Antibody mutations at a mixed polar and nonpolar site on cellobiose-specific component IIB

A binder to this site must cover greasy methionine and valine side chains while also accommodating exposed backbone, tyrosines, a glutamine and charged arginines. The surface belongs to the cellobiose-specific component IIB of a Lactobacillaceae phosphotransferase system, and the binder is an antibody Fv. All structures here are predicted, and the outcomes are computed from them rather than measured.

Target sequence: MVEKKNVLLVDAAGMSISLLAKKMDDYAEMNKLPYSVEGAADSVGLDKASKTEPRVILVAPQVRYLVNKYQKAYDNKIPVGLIDMVAYGMMDAGRVLKQVEALDK

Starting design: VH: EVQLVQSGAEVKKPGSSVKVSCKASGGTLSRSLVSWVRQAPGQGLEWMGGIIPAPGRTNYAQKFQGRVTITADESTSTAYMELSSLRSEDTAVYYCARNSDDDFYVLSSWGQGTLVTVSS VL: NFMLTQPHSVSESPGKTVTISCTRSSGKIGDFDVYWYQQRPGSAPTTVIYRNDERPSGVPDRFSGSIDSSSNSASLTISGLKTEDEADYYCQSTGYEFFYMVFGGGTKLTVL

Predicted complex (target, then binder):
Amino acid sequence: MVEKKNVLLVDAAGMSISLLAKKMDDYAEMNKLPYSVEGAADSVGLDKASKTEPRVILVAPQVRYLVNKYQKAYDNKIPVGLIDMVAYGMMDAGRVLKQVEALDK
Amino acid sequence: EVQLVQSGAEVKKPGSSVKVSCKASGGTLSRSLVSWVRQAPGQGLEWMGGIIPAPGRTNYAQKFQGRVTITADESTSTAYMELSSLRSEDTAVYYCARNSDDDFYVLSSWGQGTLVTVSS
Amino acid sequence: NFMLTQPHSVSESPGKTVTISCTRSSGKIGDFDVYWYQQRPGSAPTTVIYRNDERPSGVPDRFSGSIDSSSNSASLTISGLKTEDEADYYCQSTGYEFFYMVFGGGTKLTVL
């Protein structure tokens, strides 16, 4: 039984971030990484985070101001990072998962 | 130090289309955002749209949506901008520009510009 | 959609300081990075400020950028003005949509 760690990606709107989350989820399964990845628009991001209790939260680069919002919501107990701009633009799931791994320590 | 070389000036009639090329040398476009920016005579810079060649992801300014098509050919390191239904107000210098490696939003390398003149 | 508004022209004497403003019509200026470009006649633009206040290599430290949340604006400040600084200057910023860009209308700087 593989216990998966939840990862939440947040953006202003959900379509692009949901696509990246799916690519990351597929990449993690193919490479046997213990992550489950989900995307959300900021309008519902805190509610989704409270329900899934993510191990790591990543914020899309164009909404970097949200990093503080999500850090504050959890008293800095959950690492919150910014998705690399090049990785986000290319939808490079492996590169973003390396960011997740670096924060999950 | 990617250098961008654009195709030559063009004279077009109203209602026609123009396709401008932008070839990279000294590097590749594969991990880049390539933007197209125009400047009408005596006017300011206007972002038209851009492409990330892999995976072919595009975005366009609303003003040009439906008239502009931006494409790229990774095998030749060349981006293209096609503007259709040309009008006299489309007379401008058209630039391609590439981001820096660490910031998609800074336009750090610019082509020499391509003058497109739309007249009858 | 948003707009970036710049003064049409500014002028100042050599050795003095000029500030060029860039006011954002919607959204908070501080939520998005601002970039500044210099354009001399007949040439493509070159970057003088990126990410609000950072200078590329080769840009003199008399060029600086700043953000003012109260006026919802960015500013390019050029101190110790030189005649070579005479050019058009454009601000550029982004919004919530990934790699969507907007330029300001441009400011002609004259050094008298």
């Amino acid at each position: 039984m593989v216990e998966k760690k939840n990862v939440l990606l947040v953006d202003a709107a959900g379509m692009s971030i949901s696509l990246l989350a799916k690519k990351m989820d597929d990449y993690a399964e193919m490479n046997k990484l213990p992550y489950s990845v989900e995307g959300a628009a900021d309008s519902v991001g805190l509610d989704k985070a409270s329900k899934t209790e993510p191990r790591v939260i990543l914020v899309a680069p164009q909404v970097r101001y949200l990093v503080n919002k999500y850090q504050k919501a959890y008293d800095n107990k959950i690492p919150v990072g910014l998705i690399d701009m090049v990785a986000y633009g290319m939808m490079d799931a492996g590169r973003v998962l390396k960011q997740v791994e670096a924060l999950d320590k | 130090e990617v250098q961008l070389v654009q195709s030559g000036a063009e004279v077009k009639k109203p209602g026609s289309s123009v396709k401008v090329s932008c070839k990279a040398s000294g590097g590749t476009l594969s991990r880049s955002l390539v933007s197209w920016v125009r400047q009408a005579p005596g006017q300011g810079l206007e972002w038209m749209g851009g492409i990330i060649p892999a995976p072919g992801r595009t975005n366009y300014a609303q003003k040009f949506q439906g008239r502009v098509t931006i494409t790229a050919d990774e095998s030749t390191s060349t981006a293209y901008m096609e503007l259709s239904s040309l009008r006299s107000e489309d007379t401008a210098v058209y630039y391609c520009a590439r981001n820096s490696d660490d910031d998609f939003y800074v336009l750090s390398s610019w082509g020499q510009g391509t003058l497109v003149t739309v007249s009858s | 959609n948003f707009m970036l508004t710049q003064p049409h022209s500014v002028s100042e004497s050599p050795g003095k300081t000029v500030t060029i403003s860039c006011t954002r019509s919607s959204g908070k200026i501080g939520d998005f990075d601002v970039y500044w470009y210099q354009q001399r006649p007949g040439s493509a633009p070159t970057t003088v400020i990126y990410r609000n206040d950072e200078r590329p290599s080769g840009v003199p430290d008399r060029f600086s950028g700043s953000i003012d949340s109260s006026s919802n604006s960015a500013s390019l400040t050029i101190s110790g003005l030189k005649t070579e600084d005479e050019a058009d200057y454009y601000c550029q910023s982004t919004g919530y949509e990934f790699f969507y860009m907007v330029f300001g209308g441009g400011t002609k700087l004259t050094v008298l």

Numbering is sequential along each chain. Antibody residues are marked heavy or light, and all others belong to the target. In the starting model, the heavy-chain binding loops (CDRs) cover the helical stretch from Met85 to Met90, while the light-chain loops meet Ala12 and Gln62 through Tyr65. Each candidate is built on and compared with the current lead, initially the starting design.

1. Heavy A54G with light F32Y and G95T is predicted to stabilize the complex greatly. In CDR-L1, light Phe32 only grazes Gln62 and Arg64, whereas the tyrosine rests against Tyr65. Heavy position 54 stays marginal to Met90, as does light position 95 to Gln62. Nearby, light Phe98 gains Met85, and light Tyr96 loses Val63 and Tyr65. The pairing of tyrosines plausibly helps, but the three mutations are not separated. All are carried forward in the current lead.

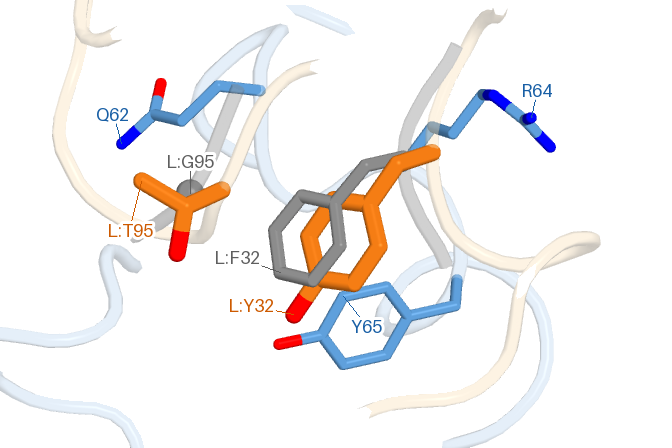
Light F32Y and G95T near Gln62, Arg64 and Tyr65, with old side chains gray, new ones orange and target residues blue. Only one of the repeated predictions is pictured each time, with dashes for its possible hydrogen bonds; the description keeps to bonds found in a majority of the models.

2. With heavy D101V and light T95N and E97N, predicted affinity decreases sharply. The original residues lie at the edge of the interface, heavy Asp101 near Val86 and the light pair near Gln62. The model cannot place this candidate reliably, and such faint contacts do not explain why.

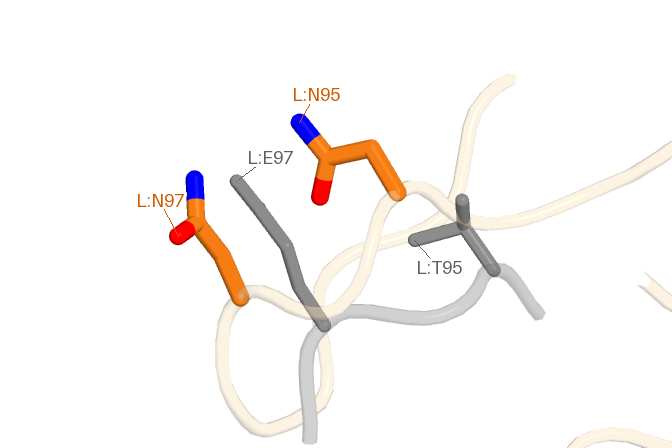
Light E97N and T95N, with no target residue near enough to draw.

3. Light Y32H is predicted to destabilize the complex. Histidine gives up the packing on Tyr65 and merely brushes Gln62. Heavy Arg31 picks up Val86 and light Tyr96 regains Tyr65, but these apparently do not make up for the smaller, more polar ring.

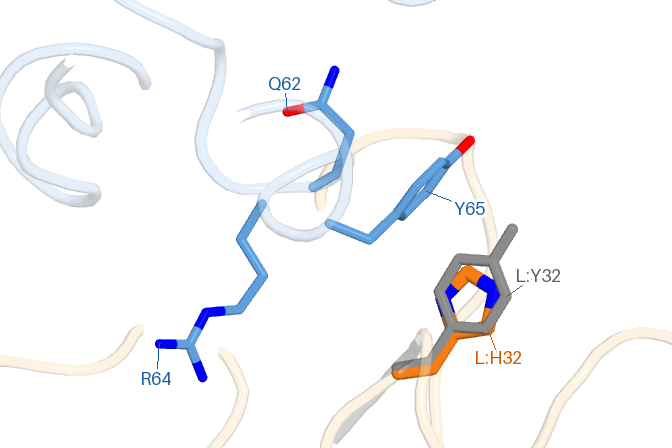
Light Y32H beside Gln62, Arg64 and Tyr65.

4. Combining heavy F104V with light G30Y and D31W greatly decreases predicted affinity. In the current lead, heavy Phe104 of CDR-H3 covers Met85, Val86 and Gly89, the light Gly30 backbone hydrogen-bonds to Arg64, and light Asp31 lies against Tyr65. No dependable binding geometry emerges. Either reduced nonpolar coverage or crowding in CDR-L1 could be responsible.

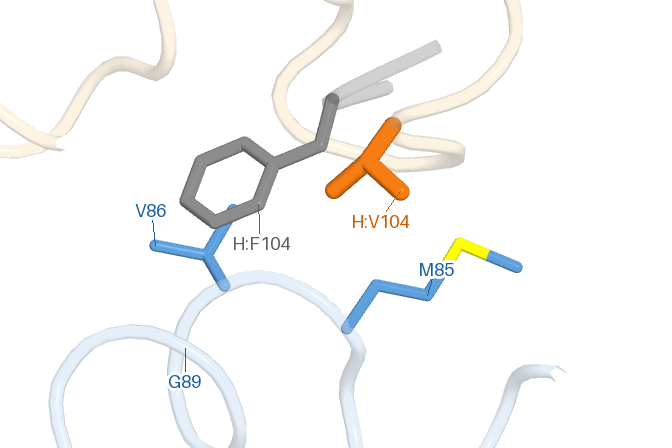
Heavy F104V with Met85, Val86 and Gly89.

5. Light D31Y alone is predicted to destabilize the complex severely. Both aspartate and tyrosine pack against Tyr65, so the contacts leave the result unexplained. One possibility is that a small acidic residue suits the neighborhood of the positive Arg64.

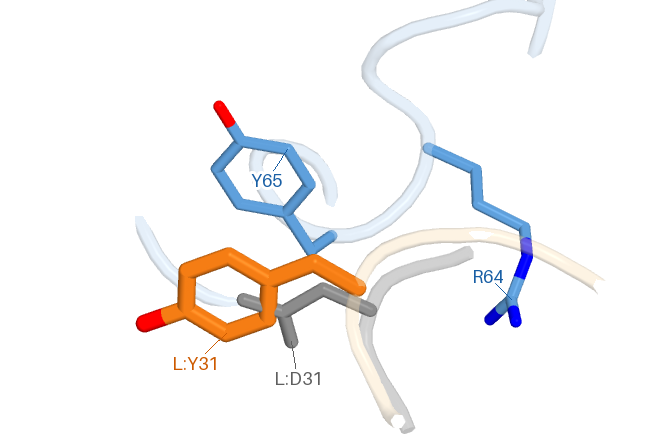
Light D31Y beside Arg64 and Tyr65.

6. Light F98Q brings a large decrease in predicted affinity. From CDR-L3, the phenylalanine touches Pro61, Gln62, Met85, Tyr88 and Gly89, bridging the two halves of the site. With glutamine, the bound arrangement becomes uncertain, probably because a flexible polar amide cannot replace a broad nonpolar ring.

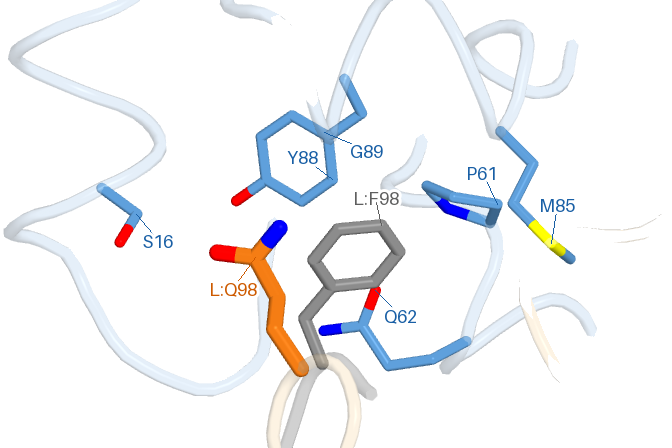
Light F98Q, overlaid on the current lead's pose, among Ser16, Pro61, Gln62, Met85, Tyr88 and Gly89.

7. For light F98I, predicted affinity again decreases steeply. Isoleucine keeps the position hydrophobic, yet the model finds no convincing placement for the antibody. Spanning Pro61 and Tyr88 seems to require a flat shape or a reach that this branched side chain lacks.

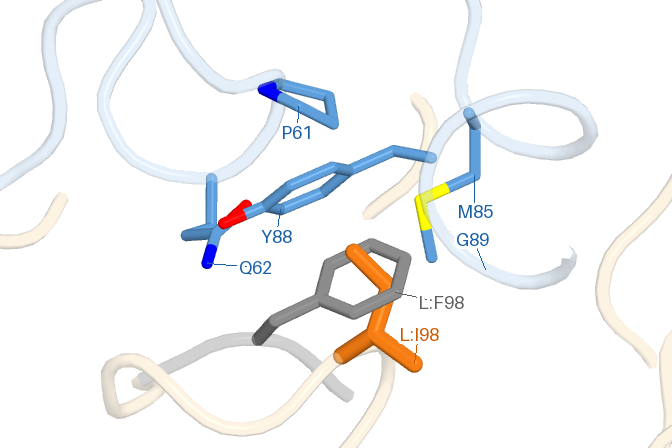
Light F98I among Pro61, Gln62, Met85, Tyr88 and Gly89.

8. Light F98H is predicted to destabilize the complex strongly. Histidine offers a flat aromatic ring, but it too yields no reliable bound structure. Its smaller size and polar nitrogens likely make it a poor partner for Pro61, Met85 and Tyr88.

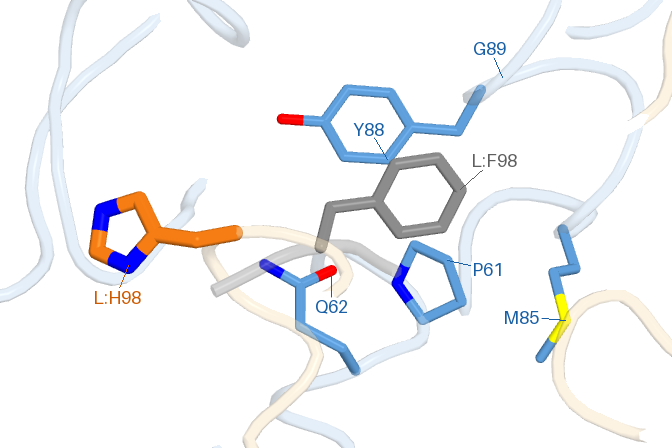
Light F98H, superimposed on the current lead's pose, with Pro61, Gln62, Met85, Tyr88 and Gly89.

9. After heavy R31Y in CDR-H1, predicted affinity decreases greatly. The arginine leans on Met90 but also lies near the like-charged Arg95. Tyrosine would remove that repulsion, yet the antibody no longer docks with confidence. The arginine's flexible reach or its charge may be worth more than the repulsion costs.

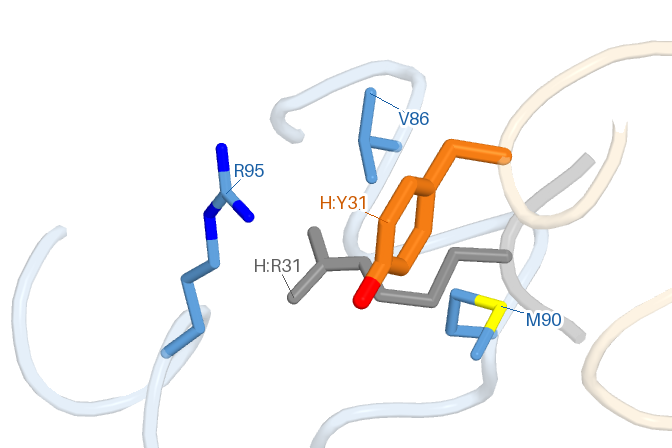
Heavy R31Y near Val86, Met90 and Arg95.

10. Heavy I52L and F104W together with light Y32F are predicted to destabilize the complex substantially. Tryptophan keeps the contacts with Met85, Val86 and Gly89, and leucine touches Met90 as well as Gly89, but light Phe32 leaves Tyr65. Heavy Arg31 loses Met90, and heavy Arg57 loses its hydrogen bond to the Tyr88 backbone. Light Tyr96 gains Val63 but loses its backbone bond to Gln62. The losses span both chains and cannot be assigned to one mutation.

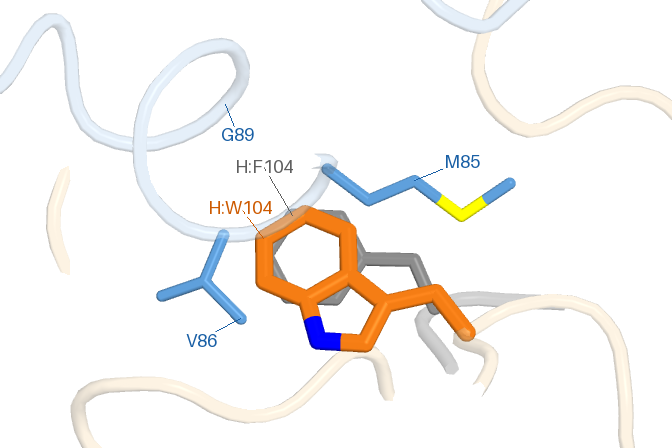
Heavy F104W with Met85, Val86 and Gly89.

11. The candidate carrying heavy S30E, P55L and D101R shows a large decrease in predicted affinity. Of the original residues, only heavy Pro55 makes firm contact, against Met90, while the other two skim Met90 and Val86. The new complex is too uncertain to interpret. Losing proline's rigidity in CDR-H2 may matter, as may the altered charges.

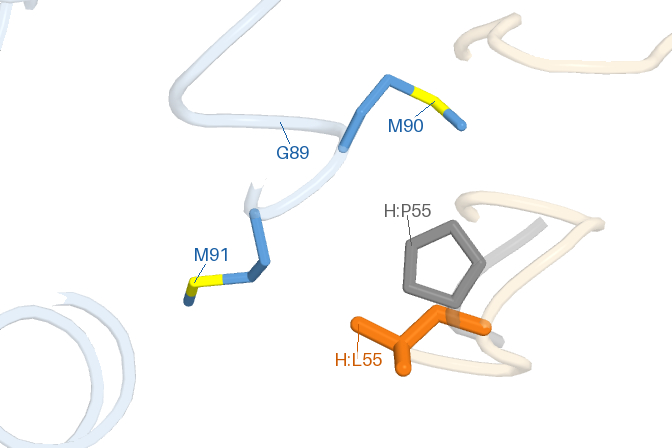
Heavy P55L, placed on the current lead's pose, beside Gly89, Met90 and Met91.

12. Heavy I52L by itself decreases predicted affinity sharply. Leucine keeps Gly89 and adds Met90, but heavy Arg31 loses Met90, heavy Phe104 loses Gly89, and heavy Arg57 no longer bonds to the Tyr88 backbone. Because glycine has no side chain, partners can approach it closely, and moving one methyl branch appears enough to displace the neighbors. This mutation could also account for much of the loss in candidate 10.

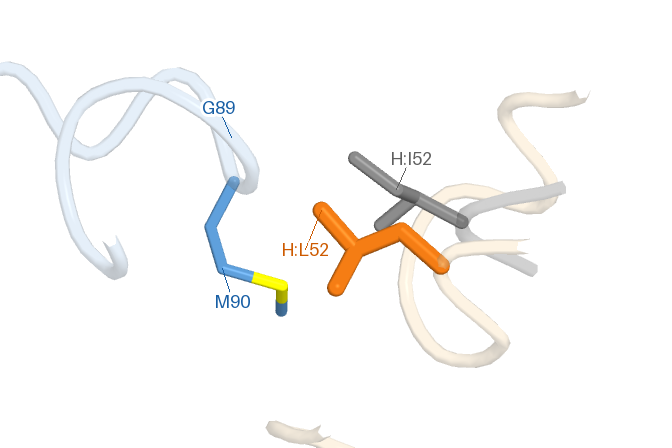
Heavy I52L next to Gly89 and Met90.

13. With light Y32I, predicted affinity decreases. Isoleucine loses Tyr65 and only grazes Arg64. Light Tyr96 trades Ala12 for Tyr65, and heavy Tyr105 gains Gln62. Since histidine and phenylalanine also miss Tyr65, this contact seems to depend on the full hydroxyl-bearing ring of tyrosine.

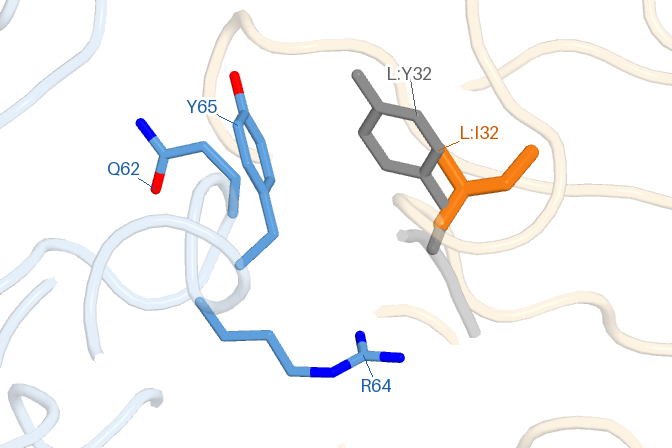
Light Y32I near Gln62, Arg64 and Tyr65.

14. Heavy I52T, P55D and R57Y, all in CDR-H2, are predicted to destabilize the complex greatly. The original trio covers Gly89 and Met90 and hydrogen-bonds to the backbone of Tyr88 and Gly89. No trustworthy placement remains. Polar groups facing a nonpolar patch and the loss of arginine's hydrogen-bond donors are both plausible causes.

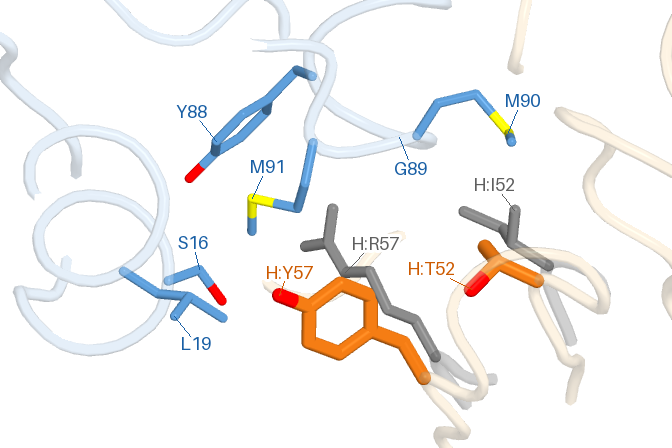
Heavy R57Y and I52T, overlaid on the current lead's pose, with Ser16, Leu19 and Tyr88 through Met91.

15. Light F98L causes a steep decrease in predicted affinity. Leucine approaches phenylalanine in hydrophobicity, but the model again fails to settle on a complex. Taken with glutamine, isoleucine and histidine, this suggests that the space between Pro61 and Tyr88 needs a side chain that is at once large, flat and nonpolar.

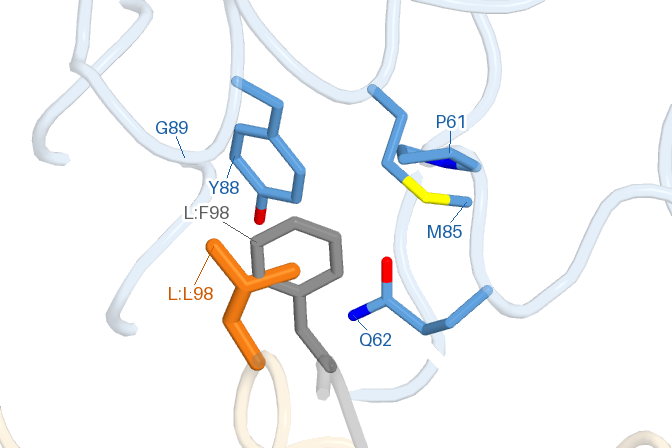
Light F98L among Pro61, Gln62, Met85, Tyr88 and Gly89.

16. When light G30S, Y32H and E97S are combined, predicted affinity decreases greatly. Light Ser30 lacks the glycine's backbone bond to Arg64 and just brushes Tyr65, while the other two new residues hold no consistent contact. Light Tyr96 gains Val63, but light Arg51 presses against Arg64, bringing like charges together. Heavy Arg31, Ile52 and Arg57 lose their links to Met90, Gly89 and Tyr88, respectively, which suggests that the whole antibody shifts.

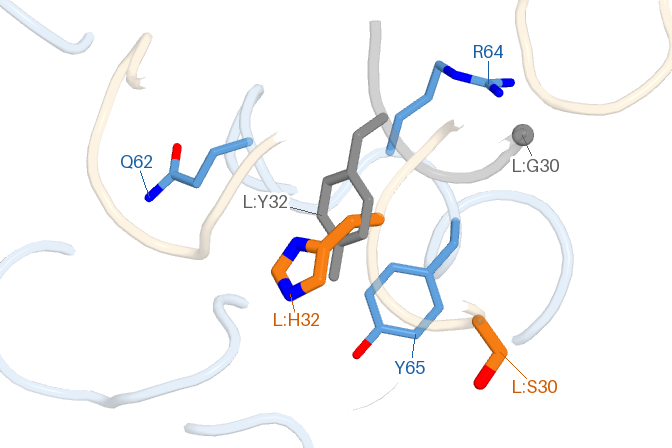
Light Y32H and G30S beside Gln62, Arg64 and Tyr65.

17. Light Y96D in CDR-L3 is predicted to stabilize the complex. Aspartate retains the packing on Ala12 and the backbone bond to Gln62, adds packing on Val63 and Tyr65, and hydrogen-bonds to Tyr65. Light Tyr32 also gains a backbone bond to Arg64. A short hydrogen-bond acceptor probably fits beside Tyr65 more easily than another bulky ring. The mutation is carried forward in the current lead.

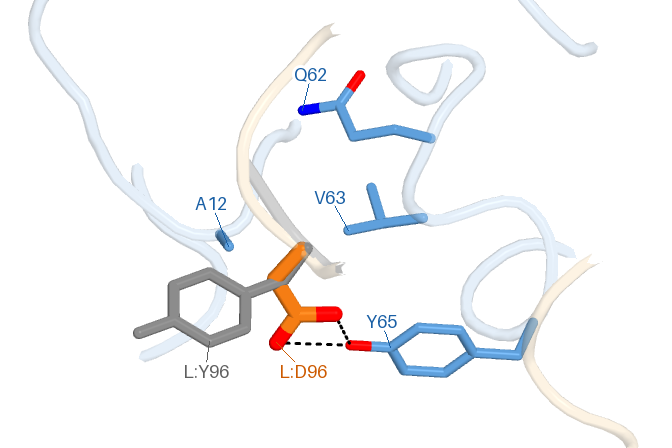
Light Y96D with Ala12, Gln62, Val63 and Tyr65.

Candidate 17 is the best design overall, carrying heavy A54G and light F32Y, G95T and Y96D. Its predicted affinity is far above that of the starting design, although its interface is modelled with only moderate confidence.

Final design: VH: EVQLVQSGAEVKKPGSSVKVSCKASGGTLSRSLVSWVRQAPGQGLEWMGGIIPGPGRTNYAQKFQGRVTITADESTSTAYMELSSLRSEDTAVYYCARNSDDDFYVLSSWGQGTLVTVSS VL: NFMLTQPHSVSESPGKTVTISCTRSSGKIGDYDVYWYQQRPGSAPTTVIYRNDERPSGVPDRFSGSIDSSSNSASLTISGLKTEDEADYYCQSTTDEFFYMVFGGGTKLTVL

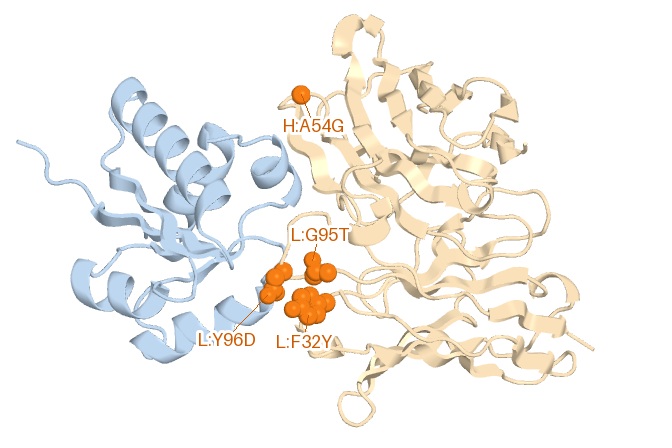
The whole final complex, with the target pale blue, the antibody pale orange and side chains that differ from the start as orange spheres.

The predictions favor a binder centered on phenylalanine at light position 98, joining the two halves of the site. Over Met85 to Met90, they favor keeping a close nonpolar fit from heavy Ile52, Pro55 and Phe104, though the last two are changed only alongside other mutations. Two arginines complete this half: heavy Arg57 bonds to exposed backbone, and heavy Arg31 covers Val86 and Met90 while forming a salt bridge with Asp92 in the final model.

Around Arg64 and Tyr65, the predictions favor light Tyr32 surrounded by small or acidic residues: light Gly30, Asp31, Asp96 and the unvaried Asp33, which pairs with Arg64. They disfavor smaller or more polar replacements for light Phe98, tyrosine at position 31 of either chain, and leucine at heavy position 52, where one added contact comes at the expense of the surrounding fit.